Substitutions in an antibody Fv directed at a DUF3253 domain-containing protein

The surface covered by the antibody was a patch of loops and strands, bordered by helix, on a DUF3253 domain-containing protein from Alphaproteobacteria. It was rich in lysine and arginine, with valines and acidic residues among them. No experimental data stand behind the structures or binding outcomes described here; all are computed predictions.

Target sequence: MEEKNEKSLDPIAEIILQTLERKVSVAPAEIARSLGEARRKAAEKPDAWRRFMNPVKQQMLFLAREGKIEIVRKGEVVDPEDFRGVVRMRLKVAD

Starting heavy-chain and light-chain variable domains: VH: EVQLQQSGPELVQPGASVKISCKTSGYNFTKQDVHWVKQSHGKSLEWIGGIYPRDDKTSYKQSFKDKATLTVDKSSSTAYMELNSLTSEDSAVYYCATGSFEYWGQGTLVTVSA VL: DILLTQSPAILSVSPGERVSFSCRASQSVGINLHWFQQRINGSPRLLIEYASILQSGIPSRFSGSGSGTDFTLTINSVESEDIADYYCQQQDYYPLTFGSGTKLEIK

Predicted structure:
């Protein structure tokens, strides 16, 4: 039986995973701010990085559903399908 | 109400081992890390390591990798730390804490007699 | 390992005074810097998480500020119950590390 190679990850998902190789955890806003700084145009407002919040959150949910990360709120791992409030991401250890 | 209740004080001989328990209640034990912290008399706090009860994943400060062993019993919502090959430098108060460090045990005094 | 340097080692102030505690990290920890109080014979108590978020049940006279490498805990008007040791902690990188602490004394 021939297994198909995994699809390539979205660049934001790759950045999330690379960040978590170095850090204990990271908030979605930290990734969004990093993306905003790297792509900042001279005329943009200081909060233009916020446009990356939804793409980052979508990749967070994707990675959590794939079992690659956990979403944590106030120290507790939460259900990616049912959570509210400010959260952080951390790596989930595979078997 | 979240509680972390640690086992009582230990007076032990050099070279022995001790196993400290941290019984938790009032939160979902399998969804948070349990951290262990050492405090020698008159000194700062030192992180030993942590364990995630759901999958037994551990992290250790390098200096404790050969000294401490972290385990959990999910059925009793209890975390354990075993300290081996005890010396006088291991005499301290040892704390457990929740993954957010919001809740701490009362501490366990370990005294290694000369 | 990230070294957290707290200064001064001892603060001695009168009731009602404003006091500030300094914590400096050997490398940036972003806002992943937390403050704890430990009274004599007590366990550490979380005061501030993520540099500036006051924990539930902590008096509003406590506040935190800073990011990167320089952080400050402030008590706006010290009360006698604030006699304790104060520690900063970073959670950005393994191993998690604590500062050396600052002892608050009331004259």

Residues are numbered sequentially along each chain, not by an antibody numbering scheme. In the starting model, the heavy chain lay against target residues 74 to 77 and reached target Arg90 and Val93. The light chain met target residues 22 to 24, Lys74 and Arg88. Each mutant was built from, and compared with, the best design so far, called the current lead.

Mutant 1. Incorporating heavy-chain Ser100→Asn with light-chain Tyr93→Pro and Tyr94→Arg was predicted to reduce affinity sharply. The two tyrosines, both in CDR-L3, had rested against a short stretch of the target, Tyr93 on Arg22 and Lys23 and Tyr94 on Val24. Heavy-chain Ser100 had only grazed target Lys74 and Gly75. The mutant could not be placed reliably, so its new contacts were unknown. Proline removes a broad ring and constrains the backbone, while arginine brings positive charge toward a basic patch, but neither effect was isolated.

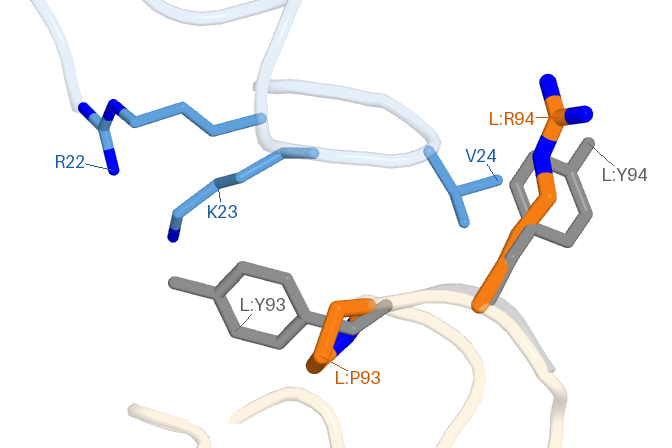
Light-chain Tyr93→Pro and Tyr94→Arg, laid onto the earlier design's pose beside target Arg22, Lys23 and Val24, with old side chains gray, new ones orange and target residues blue. Only one of the repeated predictions is pictured each time, with dashes for its possible hydrogen bonds; a bond that most other predictions lack is treated as absent in the text.

Mutant 2. Light-chain Tyr94→Asn, made alone, was a large predicted regression from the current lead. No dependable model of the complex emerged. Asparagine is smaller and more polar than tyrosine and offers less surface to target Val24. The inference was that, with the rest of the interface as it then stood, the antibody relied on the ring's contact.

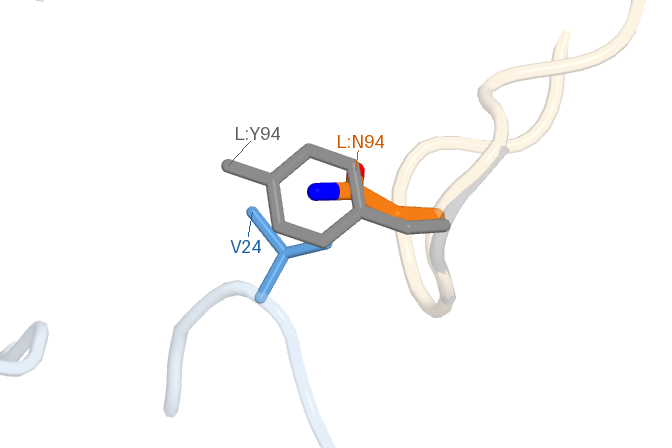
Light-chain Tyr94→Asn, laid onto the earlier design's pose near target Val24.

Mutant 3. Following heavy-chain Lys31→Leu, predicted affinity for the target decreased greatly relative to the current lead. This CDR-H1 lysine had lain against target Glu76 and formed a backbone-to-backbone hydrogen bond with target Val77. Leucine could in principle keep that bond, but the binding arrangement became uncertain. A long, flexible, positive side chain probably suited the acidic neighbor better than a branched hydrocarbon did.

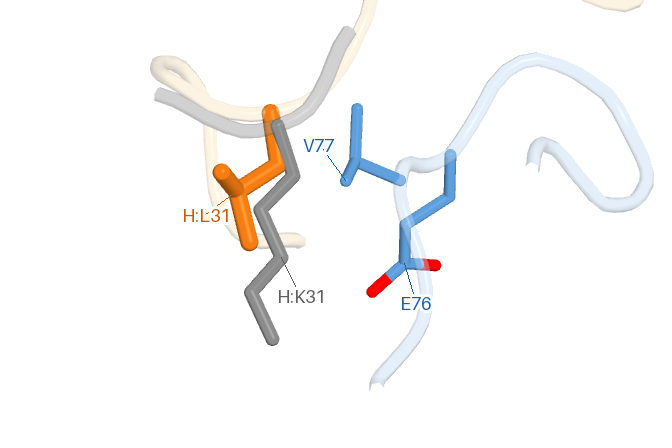
Heavy-chain Lys31→Leu beside target Glu76 and Val77.

Mutant 4. Upon light-chain Asp92→Asn, the complex was predicted to form far less readily. The CDR-L3 aspartate had made a salt bridge with target Lys23 and a backbone hydrogen bond with target Val24, whereas the mutant settled into no convincing position. Because asparagine keeps nearly the same shape without the charge, the comparison pointed to the negative charge as the important feature.

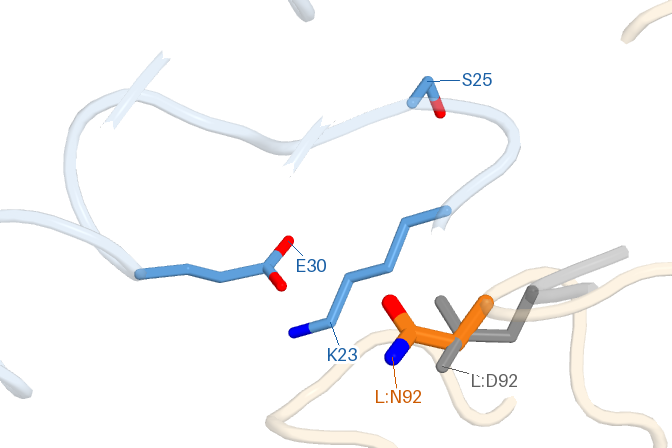
Light-chain Asp92→Asn near target Lys23, Ser25 and Glu30.

Mutant 5. With heavy-chain Tyr52→Val and light-chain Asp92→Tyr, affinity was estimated to be much lower than that of the current lead. Heavy-chain Tyr52, in CDR-H2, had covered target Val77, and valine has much less reach. The light-chain substitution again removed the acidic partner of target Lys23, this time adding bulk. Either could have explained the lack of a well-defined complex, although the loss of charge agreed with mutant 4.

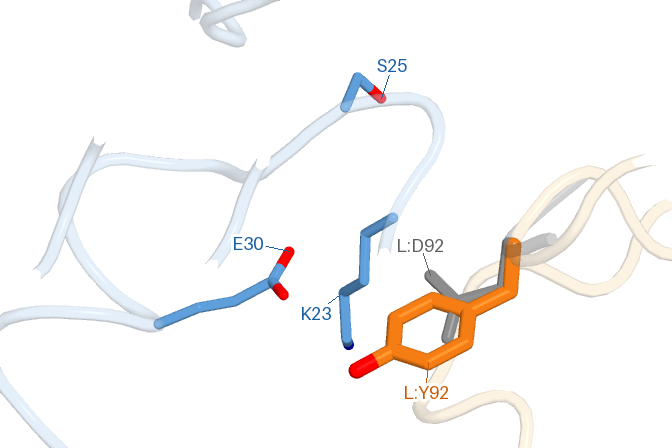
Light-chain Asp92→Tyr, laid onto the earlier design's pose near target Lys23, Ser25 and Glu30.

Mutant 6. Incorporating heavy-chain Tyr52→Ile and light-chain Tyr94→Gln was expected to reduce affinity severely. Two rings that had each met a target valine, Val77 and Val24 respectively, were lost together, and no trustworthy contacts could be assigned to their replacements. Isoleucine is hydrophobic but lacks tyrosine's flat face, and glutamine is polar and flexible. Their separate effects could not be distinguished.

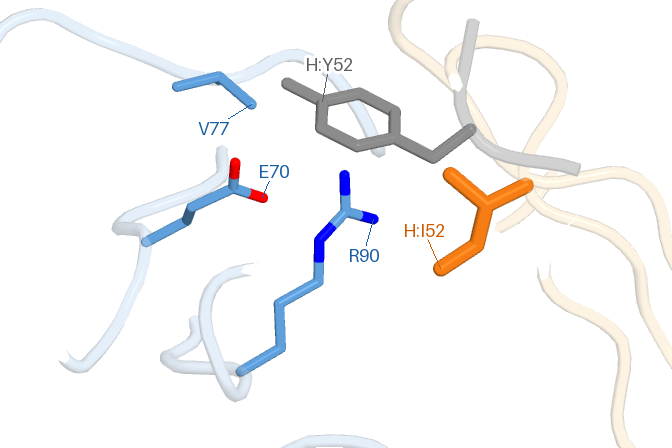
Heavy-chain Tyr52→Ile near target Glu70, Val77 and Arg90.

Mutant 7. Light-chain Ile53→Thr together with light-chain Asp92→Glu gave a predicted improvement on the current lead. Position 53, in CDR-L2, made no consistent target contact before or after. Glu92 kept the salt bridge to target Lys23 and the backbone hydrogen bond to target Val24. It also lay against Lys23 and formed a second salt bridge, to target Arg88, although it came close to the like-charged target Glu30. The extra methylene group plausibly let the acid reach both basic residues, but a contribution from Thr53 could not be excluded. Both substitutions were carried forward in the new lead.

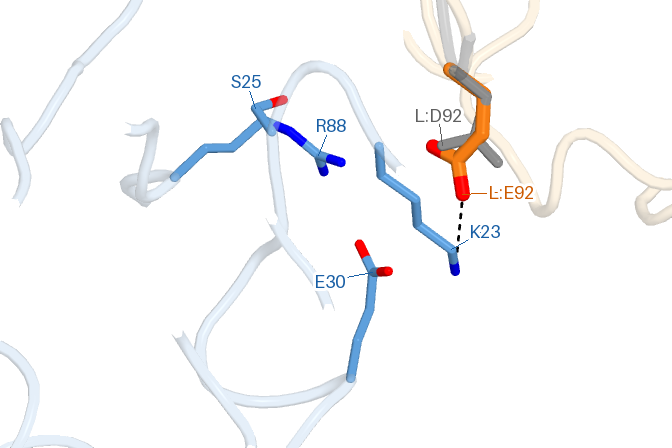
Light-chain Asp92→Glu among target Lys23, Ser25, Glu30 and Arg88.

Mutant 8. After light-chain Tyr50→Pro and Tyr93→Trp, computed affinity fell far below that of the current lead. Light-chain Tyr50, in CDR-L2, had lain against target Arg88, and Tyr93 against target Arg22 and Lys23. Aromatic rings suit such long, positively charged side chains. Proline removed one aromatic ring and may have distorted its loop, while tryptophan enlarged the other. With no reliable structure, it remained open whether tryptophan alone would have fitted.

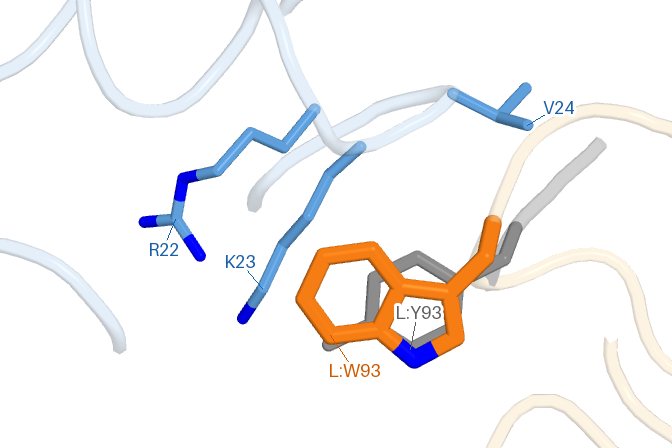
Light-chain Tyr93→Trp beside target Arg22, Lys23 and Val24.

Mutant 9. Upon heavy-chain Asp33→Leu and Asp55→Tyr with light-chain Glu92→Asp, the modelled complex formed much less readily. Its geometry was left unresolved. Leucine could not keep the salt bridge from heavy-chain Asp33 to target Arg90, and the light-chain reversion shortened the acid that had reached target Arg88. Heavy-chain Asp55 had sat near the like-charged target Glu70, but any benefit from removing that repulsion was hidden. Since aspartate at light-chain 92 had supported a complex earlier, the heavy-chain substitutions were the likelier source of so large a loss.

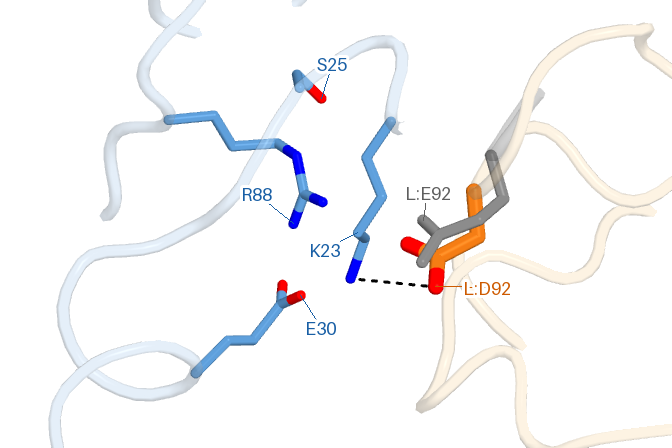
Light-chain Glu92→Asp near target Lys23, Ser25, Glu30 and Arg88.

Mutant 10. The affinity of the mutant carrying heavy-chain Gly99→Asp and light-chain Tyr94→His was estimated to be far lower than that of the current lead. Heavy-chain Gly99, in CDR-H3, had just brushed target Gly75, and a charged side chain there may have crowded the interface or altered the loop. Histidine offered target Val24 a smaller, more polar ring. The model was too uncertain to support either explanation over the other.

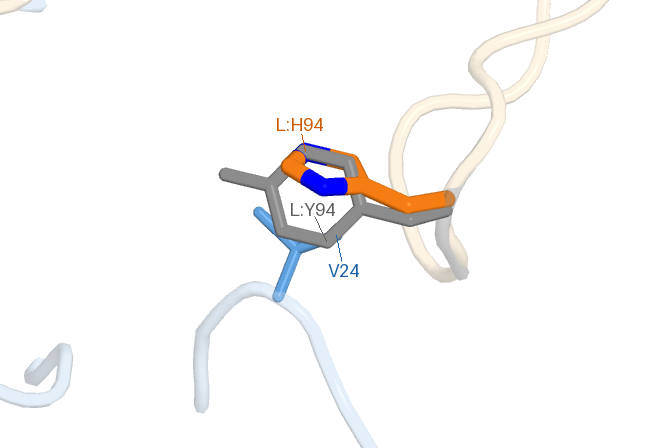
Light-chain Tyr94→His, laid onto the earlier design's pose near target Val24.

Mutant 11. Incorporating heavy-chain Lys31→Asn alone was predicted to lower affinity greatly. The contacts with target Glu76 and Val77 could no longer be established, as the antibody had no secure placement. A polar replacement had now fared as poorly as the hydrophobic one in mutant 3, suggesting that lysine's charge or length mattered more than simple polarity.

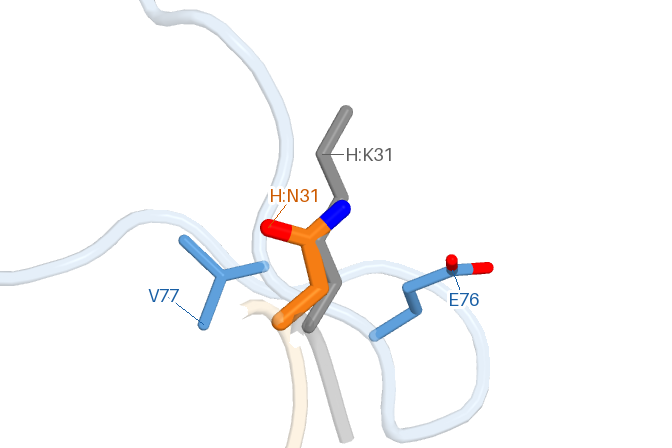
Heavy-chain Lys31→Asn beside target Glu76 and Val77.

Mutant 12. Heavy-chain Lys31→His combined with heavy-chain Gly99→Asn marked a steep predicted regression from the current lead. Histidine is shorter than lysine and mostly uncharged at neutral pH, making it a doubtful substitute beside target Glu76. Asparagine added bulk where glycine had approached target Gly75. No credible complex was obtained. The result fitted the earlier sensitivity of position 31 and therefore said little about position 99.

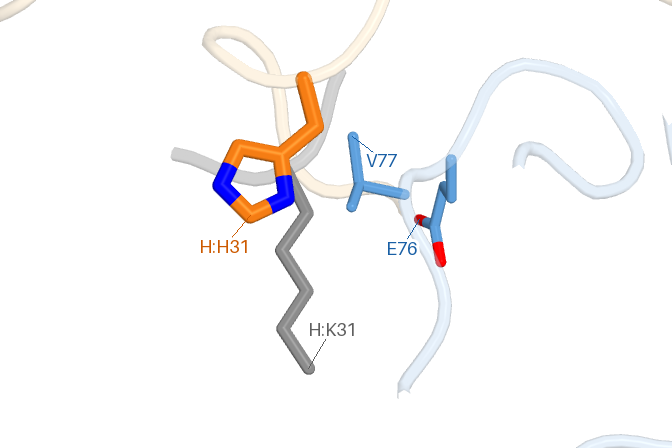
Heavy-chain Lys31→His beside target Glu76 and Val77.

Mutant 13. Following heavy-chain Ser100→Pro and light-chain Asn32→Gly, expected affinity dropped steeply against the current lead. Both original residues had made only glancing contacts, Ser100 with target Lys74 and Gly75, and Asn32 with target Ser25 and Arg88. Those contacts did not explain why the mutant lacked a defined binding position. Proline restricts a backbone and glycine loosens it, so altered shapes of CDR-H3 or CDR-L1 were a possible cause.

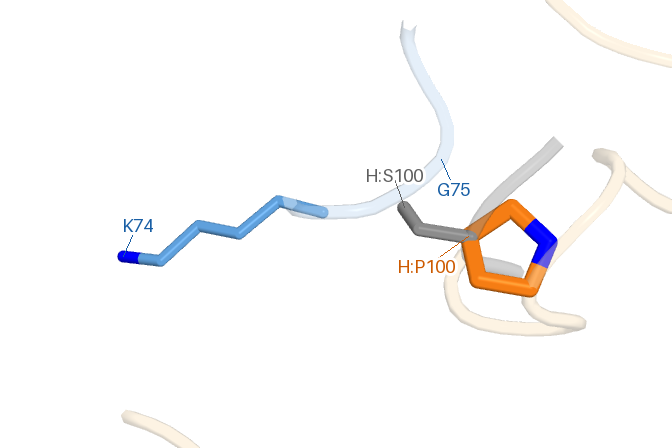
Heavy-chain Ser100→Pro near target Lys74 and Gly75.

Mutant 14. Upon heavy-chain Gln32→Leu and Tyr52→Ile, the complex was computed to form far less readily. Heavy-chain Gln32 had rested on target Gly75 and Glu76, a polar setting in which leucine could offer no side-chain hydrogen bonds. Isoleucine again replaced the ring over target Val77, and the new contacts were indeterminate. All three mutants lacking heavy-chain Tyr52 had fared badly, though each carried a second substitution.

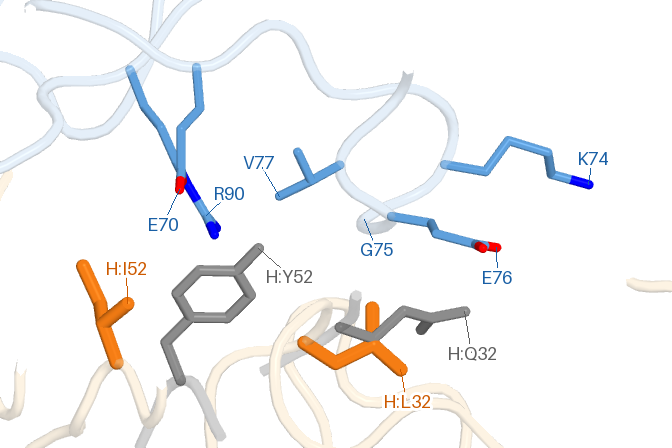
Heavy-chain Gln32→Leu and Tyr52→Ile with target Glu70, Lys74, Gly75, Glu76, Val77 and Arg90.

Mutant 15. The light-chain Gln91→Arg mutant's affinity was estimated to be higher than that of the current lead. Both the old and the new CDR-L3 residue made only marginal contact with target Val24, so the contacts did not account for the gain. Arginine may have acted indirectly, perhaps by steadying the loop that carried Glu92 and Tyr93. The substitution was retained, and this mutant became the lead.

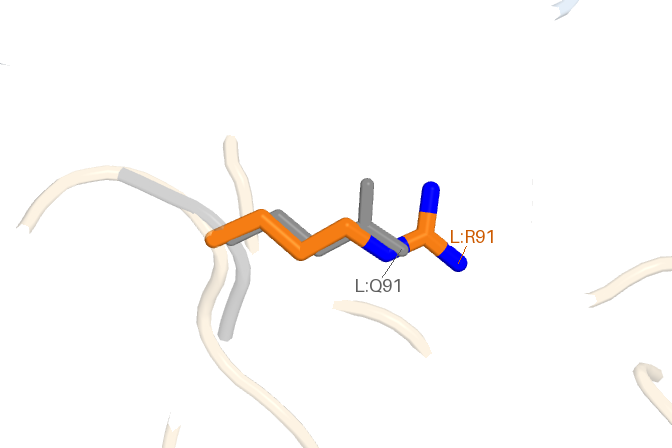
Light-chain Gln91→Arg, with no target residue close enough to be drawn.

Mutant 16. Incorporating heavy-chain Asp33→Lys, Lys57→Arg and Ser100→Arg was predicted to cause a large loss of affinity. Lysine at position 33 replaced the acidic partner of target Arg90 with a like charge, and arginine at position 100 added another positive charge where serine had grazed target Lys74. The substitution at position 57, which had contacted target Val93, preserved the charge. Repulsion from positions 33 and 100 was a reasonable inference, but the mutant yielded no reliable structure with which to check it.

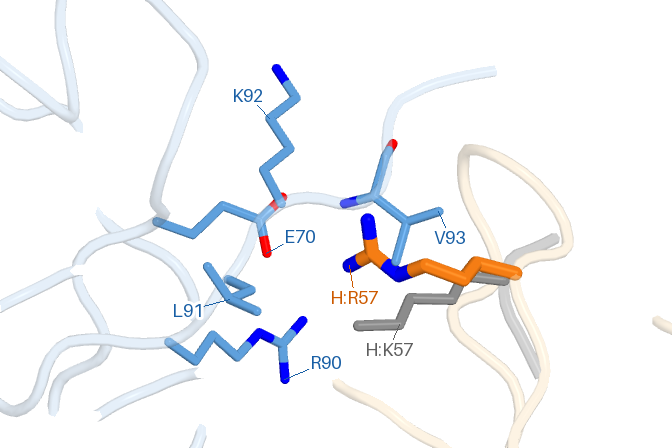
Heavy-chain Lys57→Arg, laid onto the earlier design's pose near target Glu70, Arg90, Leu91, Lys92 and Val93.

Mutant 17. Heavy-chain Gln32→Asn and Lys57→Arg with light-chain Tyr94→Asn produced a predicted improvement on the current lead. Heavy-chain Arg57 kept the contact with target Val93, added one with target Lys92 and formed a salt bridge to target Glu70, despite approaching the like-charged target Arg90. The shorter heavy-chain Asn32 only skimmed target residues 74 to 76, and heavy-chain Lys31 no longer lay against target Glu76. Light-chain Asn94 still rested on target Val24.

The new Arg57 contacts were the most visible gain, although no mutant isolated them. That substitution had also been present in mutant 16, where its companions may have masked any benefit. Likewise, light-chain Tyr94→Asn had been very costly in mutant 2, so its acceptance here presumably depended on the other substitutions made since. All three were carried forward.

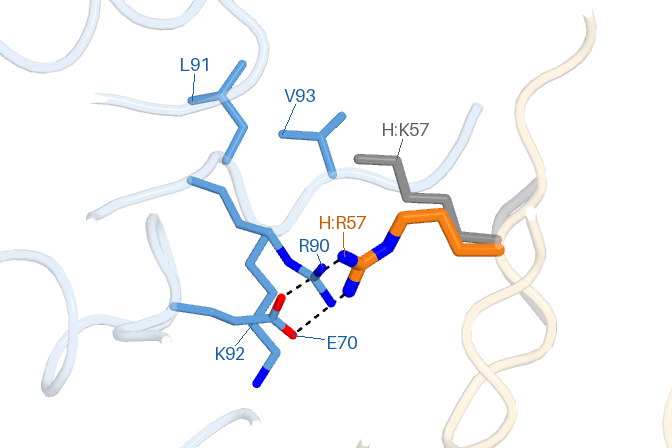
Heavy-chain Lys57→Arg among target Glu70, Arg90, Leu91, Lys92 and Val93.

Mutant 18. With heavy-chain Thr58→Asn and light-chain Tyr93→Asp, predicted affinity decreased greatly from that of the current lead. Heavy-chain Thr58 had made only slight contact with target Asp95, whereas light-chain Tyr93 had lain across target Arg22 and Lys23. Aspartate might seem a natural partner for those basic residues, yet the complex could not be modelled with confidence. The tyrosine's size and shape may have mattered more than charge pairing, though the two substitutions were not separated.

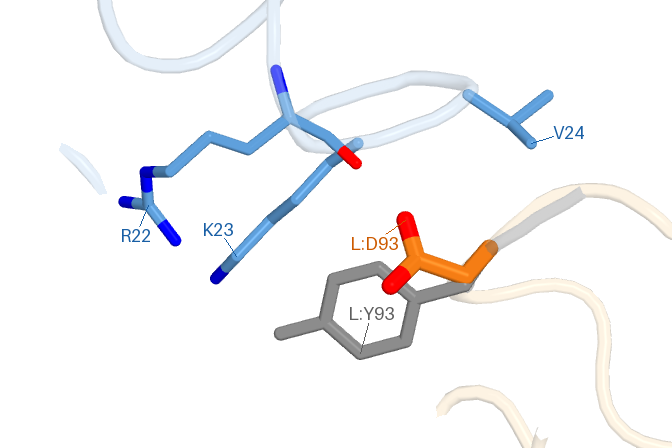
Light-chain Tyr93→Asp, laid onto the earlier design's pose beside target Arg22, Lys23 and Val24.

The best design was mutant 17, which had a confidently modelled interface and was predicted to bind far better than the starting antibody. It carried heavy-chain Gln32→Asn and Lys57→Arg, and light-chain Ile53→Thr, Gln91→Arg, Asp92→Glu and Tyr94→Asn.

Final sequences: VH: EVQLQQSGPELVQPGASVKISCKTSGYNFTKNDVHWVKQSHGKSLEWIGGIYPRDDRTSYKQSFKDKATLTVDKSSSTAYMELNSLTSEDSAVYYCATGSFEYWGQGTLVTVSA VL: DILLTQSPAILSVSPGERVSFSCRASQSVGINLHWFQQRINGSPRLLIEYASTLQSGIPSRFSGSGSGTDFTLTINSVESEDIADYYCQQREYNPLTFGSGTKLEIK

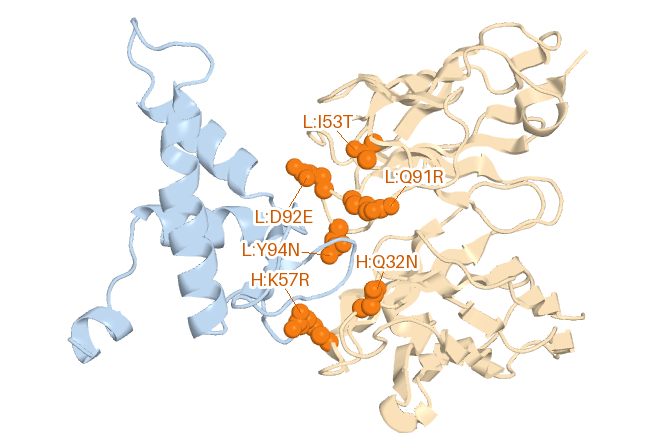
The whole final complex, with the target pale blue, the antibody pale orange and the side chains that differ from the start shown as orange spheres.

Against this target, the predictions favored charges matched to particular partners. These were an acid at light-chain 92 for target Lys23, aspartate at heavy-chain 33 for target Arg90, and arginine at heavy-chain 57 for target Glu70, Lys92 and Val93. Glutamate was the favored acid at light-chain 92, although its additional bridge to target Arg88 was absent from the final model. The predictions also favored keeping lysine at heavy-chain 31, whose backbone bonded to target Val77, and arginine at light-chain 91, for reasons the contacts did not reveal.

Tyrosines supplied the broad contacts, heavy-chain 52 on target Val77, light-chain 50 on target Arg88, and light-chain 93 on target Arg22 and Lys23. Every mutant that replaced one fared poorly, though always with other substitutions present. Light-chain 94 maintained contact with target Val24 as tyrosine or, in the final combination, asparagine. The predictions argued most directly against neutralizing light-chain 92 or replacing heavy-chain Lys31. More tentatively, they disfavored removing or reversing the charge of heavy-chain Asp33, putting proline into the contact loops, and enlarging the small residues at heavy-chain 99 and 100.